# Substitutions in a minibinder against thioredoxin

The target is thioredoxin from Burkholderiales.

Target sequence: MGSLSEVGHAAWRGAAEILQQRLGCGGPGEPALLACFCAAWCYVCADWRPVFETQASAHPELRFVWVDIEDEADWCDALDIENFPTLLLMREGAVVHAGPVLARAATLEALLARVG

Starting binder sequence: GRYRFELENPDEELSDEELEEIILEVIEILDERSPFNSRRYRRNEDDDELIYYFNVDFERGIVQIAEYRRRRGRLRLRQYYRLNYYEQ

The two are predicted to dock like this:
Amino acid sequence: MGSLSEVGHAAWRGAAEILQQRLGCGGPGEPALLACFCAAWCYVCADWRPVFETQASAHPELRFVWVDIEDEADWCDALDIENFPTLLLMREGAVVHAGPVLARAATLEALLARVG
Amino acid sequence: GRYRFELENPDEELSDEELEEIILEVIEILDERSPFNSRRYRRNEDDDELIYYFNVDFERGIVQIAEYRRRRGRLRLRQYYRLNYYEQ
């Protein structure tokens, strides 16, 4: 599980539910949801995006989603995101990970290997 | 300070108290070289309307500063700067 306070956990669950309802993923019997939160101006995000998309191609059984915090400000503000990139992983209706990650391919690969 | 900052476009001007003394010297270079390259900052705890995000690209030698205004839970980009930086 990601390291979150109870207040932060509720906000991340809410975000996951928004994406689940919008996209049909992350819930029981649905493809797992992996969302990345980033900003368009940010170089670490720009450098990260191809890495994220490469993994999306390698894992067609998952739903990879890129979320721009400005485009989705209505609900992203409650997440109190401090760093980019930040990932949300939801599987079978449970938030498995929510929090920042280092923008390296190995970090993403390790996360995915641990949860299938 | 320990760093010199220069706008990539020198014709553009820093605003608002020269961007807060290049925002507290890029928050003491990301709190003494945090493993993360980006960071959120609020200048004033009582002012929820103005939020800064930074990204330091150590390989490019560039600091990006994005100033957002929050209204009713919605962030909108107000200003964006890209600065070259040099350690002195």

All structures and binding effects here are computed rather than measured, and they may be mistaken.

## Candidate 1: N55D

Binder N55, on strand 3, rests against target C42 and V44. The bottom line on N55D is much poorer predicted binding than for the starting design, which remains the incumbent.

The aspartate hydrogen-bonds to the backbone of target Y43 and V44, but binder R60 loses its contact with Y43 and its salt bridge to target D47. Partly burying a charge may cost more than the new bonds repay.

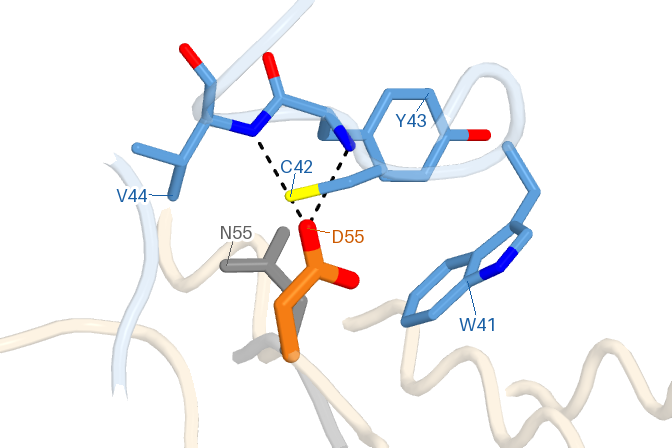
N55D beside target W41, C42, Y43 and V44, with the old side chain gray, the new one orange and target residues blue. Throughout, dashed lines are the polar contacts of just the one model drawn; only those that persist from model to model count as bonds in the text.

## Candidate 2: Q64N

Binder Q64, on strand 4, lies against target W41, C42 and Y43 and hydrogen-bonds to the backbone of W41 and Y43. The Q64N variant's predicted affinity sinks far below the incumbent's.

No reliable binding arrangement emerges. Asparagine keeps the amide but is one methylene shorter, which suggests that reach matters for these bonds.

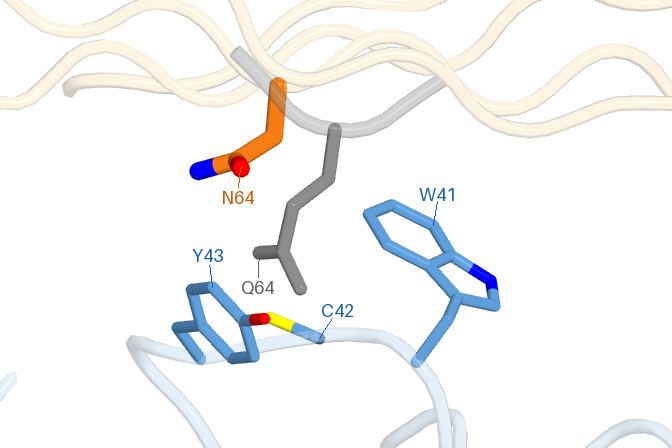
Q64N with target W41, C42 and Y43.

## Candidate 3: E12L

Binder E12 sits in a loop and makes no lasting contact with the target. Once E12L is introduced, the modelled interaction persists essentially unaltered.

Leucine finds no partner either, which probably explains why losing the charge matters so little. The substitution is not kept.

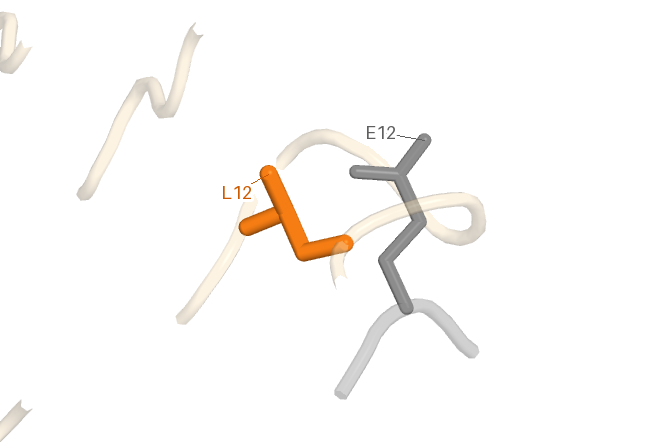
E12L, with the old binder laid onto the new pose and no target residue near enough to draw.

## Candidate 4: Q64M + L77I

Binder Q64 bonds to the backbone of target W41 and Y43, while binder L77, on strand 5, only grazes target E70. Grafting Q64M + L77I onto the incumbent greatly loosens its predicted grip.

M64 retains only contact with Y43, whereas I77 settles against E70 and bonds to it through its own backbone. Methionine cannot replace the amide's hydrogen bonds and is the likelier cause, though the two substitutions are not separated.

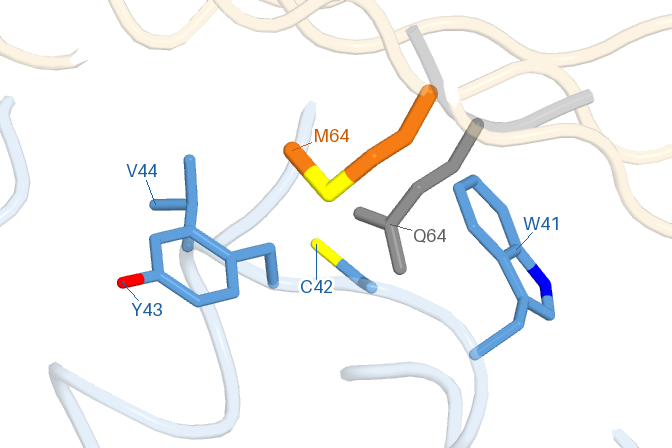
Q64M with target W41, C42, Y43 and V44.

## Candidate 5: S38T + L77R

Binder S38, on strand 2, hydrogen-bonds through its backbone to target N83, and also touches target F84 and bonds to that residue's backbone. Binder L77 brushes target E70. S38T + L77R leaves the design a stronger predicted binder, and both substitutions pass into the new incumbent.

T38 bonds to N83 and the F84 backbone, while R77 lies along E70 and forms a salt bridge with it. Threonine preserves the hydroxyl and suits a strand, and arginine complements an acidic neighbour. Either or both could account for the gain.

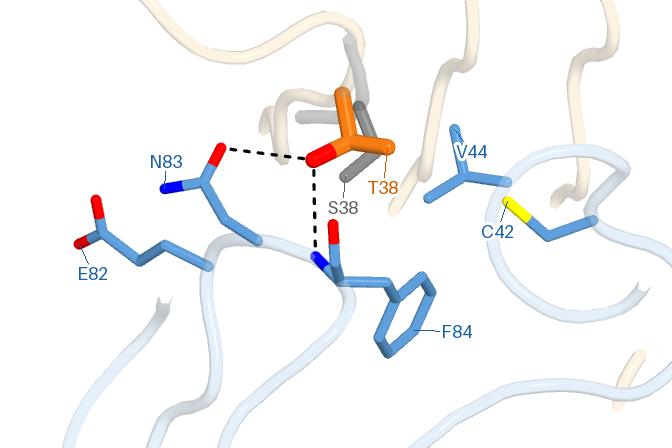
S38T with target E82, N83 and F84, alongside C42 and V44.

## Candidate 6: Y53R

Binder Y53, on strand 3, contacts target W41, I69, E82 and F84 and hydrogen-bonds to the backbone of target I81. The point to note about Y53R is that it improves predicted affinity, so it joins the incumbent.

R53 keeps all these contacts except E82. Elsewhere, the backbone of binder L75 gains a bond to target D77, and binder R77 reaches W41, although binder R40 loses a bond to I81. Arginine's long stem can plausibly replace the ring's packing while its charge suits this acidic face of the target.

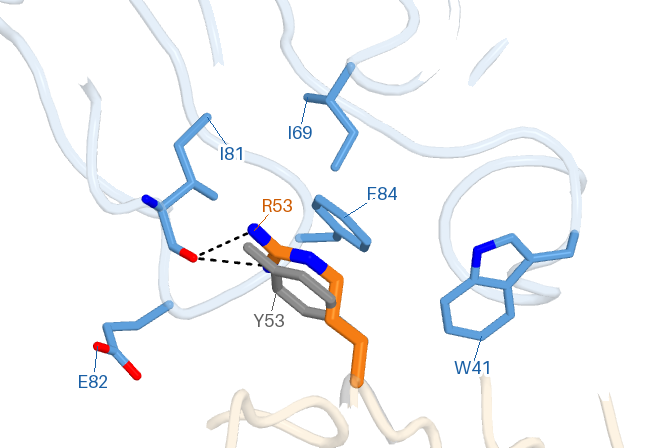
Y53R among target W41, I69, I81, E82 and F84.

## Candidate 7: F36L + N37R

In a binder loop, F36 nestles against target N83, P100, V101 and L102, while N37 has no steady partner. The bottom line on F36L + N37R is that predicted binding is about the same, and the incumbent stays.

L36 keeps only L102, and R37 reaches target V44. Either the aromatic ring contributes less than its contacts suggest, or small gains elsewhere offset its loss.

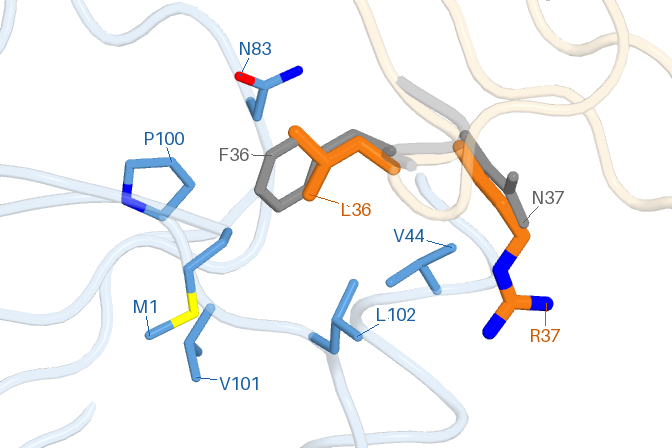
F36L + N37R near target V44, N83, P100, V101 and L102.

## Candidate 8: Q64L + R74D

Binder Q64 bonds to the target backbone at W41 and Y43. Binder R74, on strand 5, skims target E70, D71, A73, D74 and D77. The Q64L + R74D variant's computed affinity falls far below the incumbent's.

The binder cannot be placed with confidence, so its contacts are unknown. Leucine lacks the amide, and aspartate brings negative charge toward an acidic patch, so both may contribute.

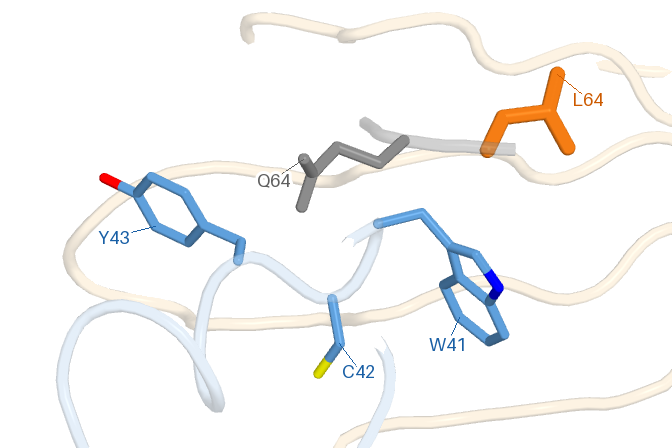
Q64L with target W41, C42 and Y43.

## Candidate 9: T38E + F54Y

Binder T38 bonds to target N83 and the F84 backbone, while binder F54, on strand 3, has only glancing contact with target W41. Once T38E + F54Y is introduced, the modelled interaction weakens sharply.

E38 loses those bonds and merely brushes target E82, Y54 stays marginal, and binder R53 loses contact with target I69. Replacing a short hydroxyl side chain with a carboxylate near E82 is the more plausible cause, though it is not tested alone.

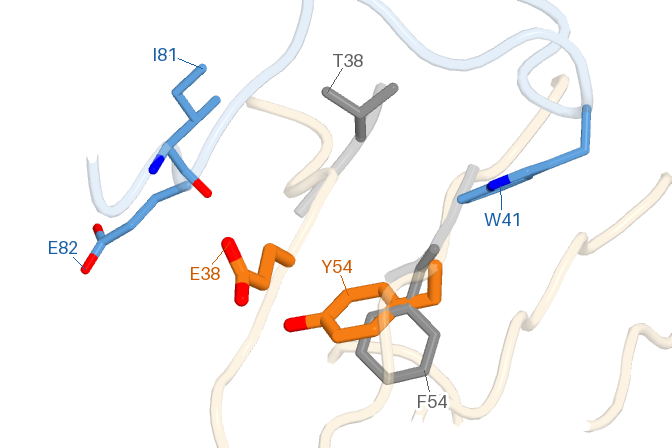
T38E + F54Y near target W41, I81 and E82, with the old binder laid onto the new pose.

## Candidate 10: R40H + Q64R

Binder R40, on strand 2, forms salt bridges with target D80 and E82 and pairs backbone to backbone with E82. Binder Q64 bonds to the backbone of target W41 and Y43. Grafting R40H + Q64R onto the incumbent is predicted to loosen its grip severely.

H40 simply touches E82, and R64 touches W41. The polar links at both sites disappear, as does the bridge from binder R60 to target D47. Histidine is probably too short and too weakly charged to stand in for arginine, but the loss cannot be apportioned.

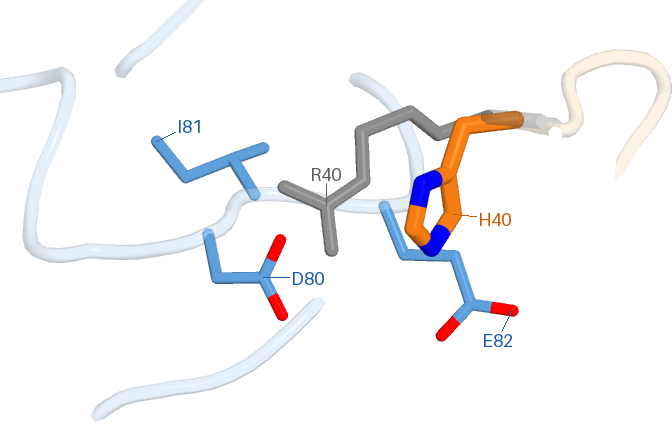
R40H with target D80, I81 and E82.

## Candidate 11: G73Q + R74H

Binder G73, in a loop, grazes target D77, and binder R74 skirts the acidic stretch from target E70 to D77. G73Q + R74H leaves the design about as good a predicted binder as before, and neither is kept.

Q73 has no lasting contact, while binder H74 touches and hydrogen-bonds to target D74. A bond at the rim may gain little because water competes for the same groups.

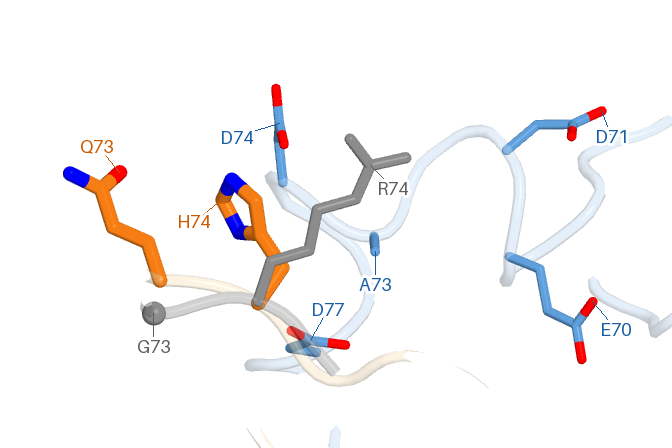
G73Q + R74H with target E70, D71, A73, D74 and D77.

## Candidate 12: R39Q + Q64I

Binder R39, on strand 2, scarcely meets target E82 and N83, whereas binder Q64 bonds to the backbone of target W41 and Y43. For R39Q + Q64I, the result to note is weaker predicted affinity.

Q39 remains peripheral. I64 touches W41 and Y43 without hydrogen bonds, and binder R77 and Y80 lose contact with W41. Nonpolar packing seems an incomplete replacement for the amide, although removing the charge of R39 may also matter.

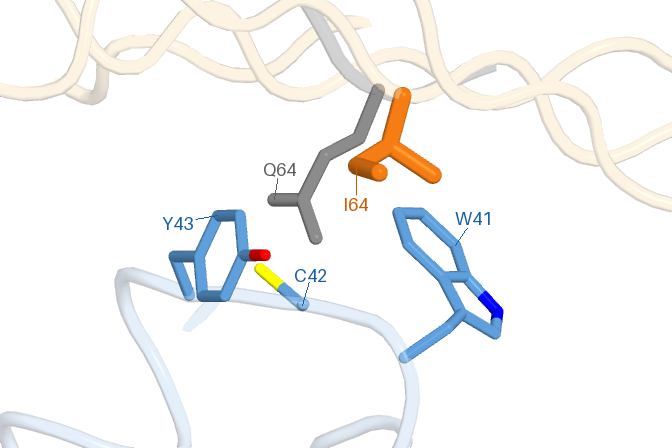
Q64I with target W41, C42 and Y43.

## Candidate 13: R53K + Q64F

Binder R53 lies against target W41, I69 and F84 and bonds to the I81 backbone, while binder Q64 engages target W41, C42 and Y43. The bottom line on R53K + Q64F is far poorer predicted binding.

No dependable model of the complex results. Lysine keeps the charge but lacks arginine's flat guanidinium group, and phenylalanine puts a bulky ring where an amide meets the target backbone. Either could disrupt the fit.

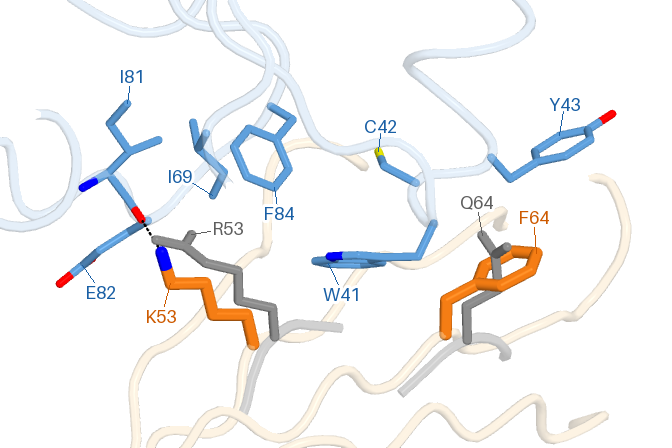
R53K + Q64F with target W41, C42, Y43, I69, I81, E82 and F84.

## Candidate 14: R39E + Y68W

Binder R39 lies at the fringe of target E82 and N83. Binder Y68, on strand 4, hydrogen-bonds to target W41 and E70. The R39E + Y68W variant's expected affinity drops below the incumbent's.

W68 still engages E70 but loses the bond to W41. E39 stays marginal, and binder R40 loses its backbone pairing with E82. The missing tyrosine hydroxyl and repulsion between E39 and E82 are both reasonable explanations.

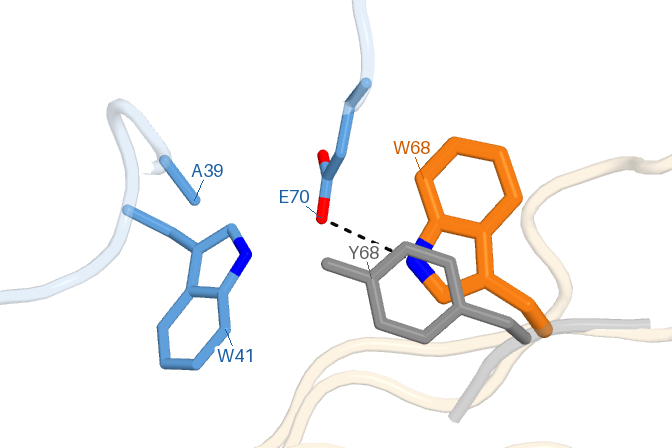
Y68W with target A39, W41 and E70.

## Candidate 15: N37R

Binder loop residue N37 has no persistent target contact. Once N37R is introduced alone, the predicted interaction holds roughly level, and the incumbent is retained.

R37 again touches target V44, apparently to little effect. This suggests that N37R is not masking a large penalty from F36L in candidate 7.

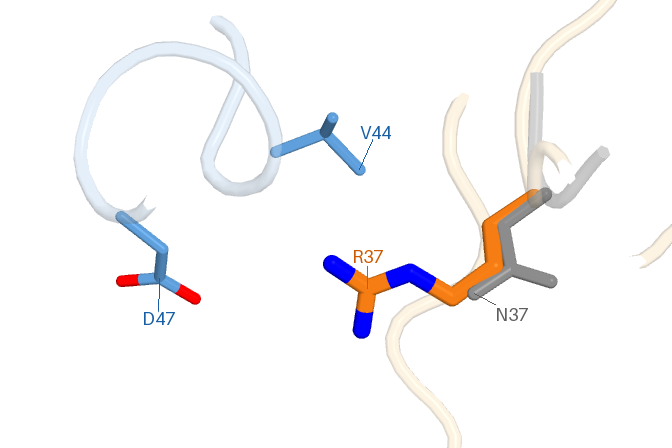
N37R with target V44 and D47.

## Candidate 16: D57W + Y80V

Binder D57, on strand 3, touches target Y43 and sits near the like-charged target D47. Binder Y80, on strand 5, leans on target W41. Grafting D57W + Y80V onto the incumbent leaves its modelled grip much the same, so the pair is not adopted.

W57 and V80 maintain the contacts with Y43 and W41, respectively. The like-charge pairing disappears, but so do binder R60's contacts with Y43 and D47, and these effects may cancel.

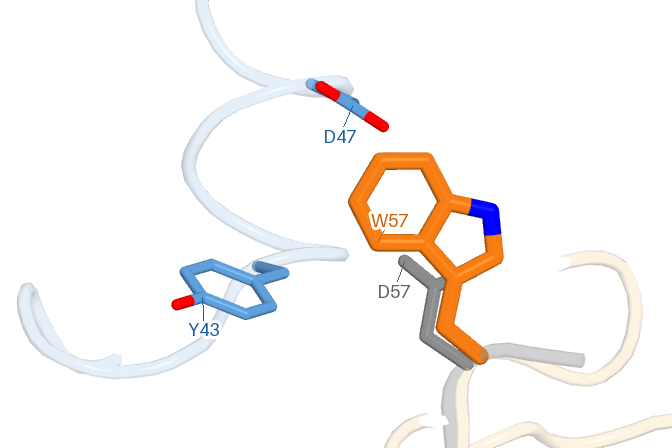
D57W with target Y43 and D47.

## The final design: S38T + Y53R + L77R

The best design overall is candidate 6. It is predicted to bind far better than the starting design, and its interface is modelled with confidence.

Final binder sequence: GRYRFELENPDEELSDEELEEIILEVIEILDERSPFNTRRYRRNEDDDELIYRFNVDFERGIVQIAEYRRRRGRLRRRQYYRLNYYEQ

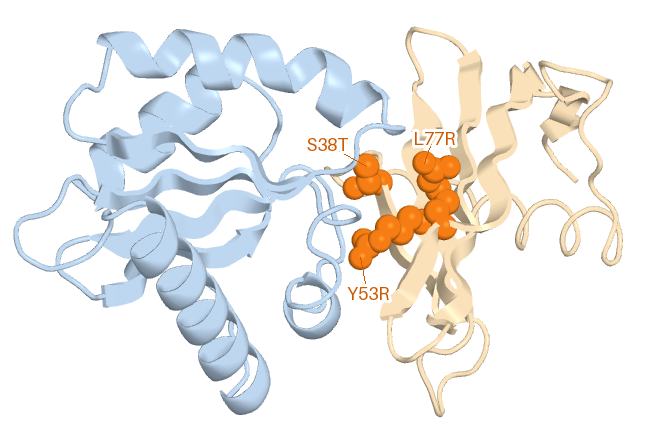
The final complex, with the target pale blue, the binder pale orange and the side chains that differ from the start as orange spheres.

## What this target wants from a binder

The predictions favor a sheet that surrounds target W41 and hydrogen-bonds to exposed target backbone. Glutamine is preferred at binder position 64, facing target W41 to Y43. Every candidate that replaces it fares worse, although only Q64N isolates the effect. Along target D80 to F84, the favored binder residues are a small hydroxyl side chain at 38 and arginine at 40 and 53. Near target E70 and W41, they are tyrosine at 68 and arginine at 77. Of these five preferences, only that for R53 rests on a single substitution.

The predictions disfavor aspartate at binder position 55, and candidates that add acids at 38, 39 or 74 also lose ground, each alongside another change. The substitutions tried at binder positions 12, 36, 37, 57, 73 and 80 are tolerated without benefit. Overall, the models favor keeping the hydrogen bonds to the target backbone and meeting its carboxylates with arginine, while avoiding added negative charge or nonpolar replacements for those polar contacts.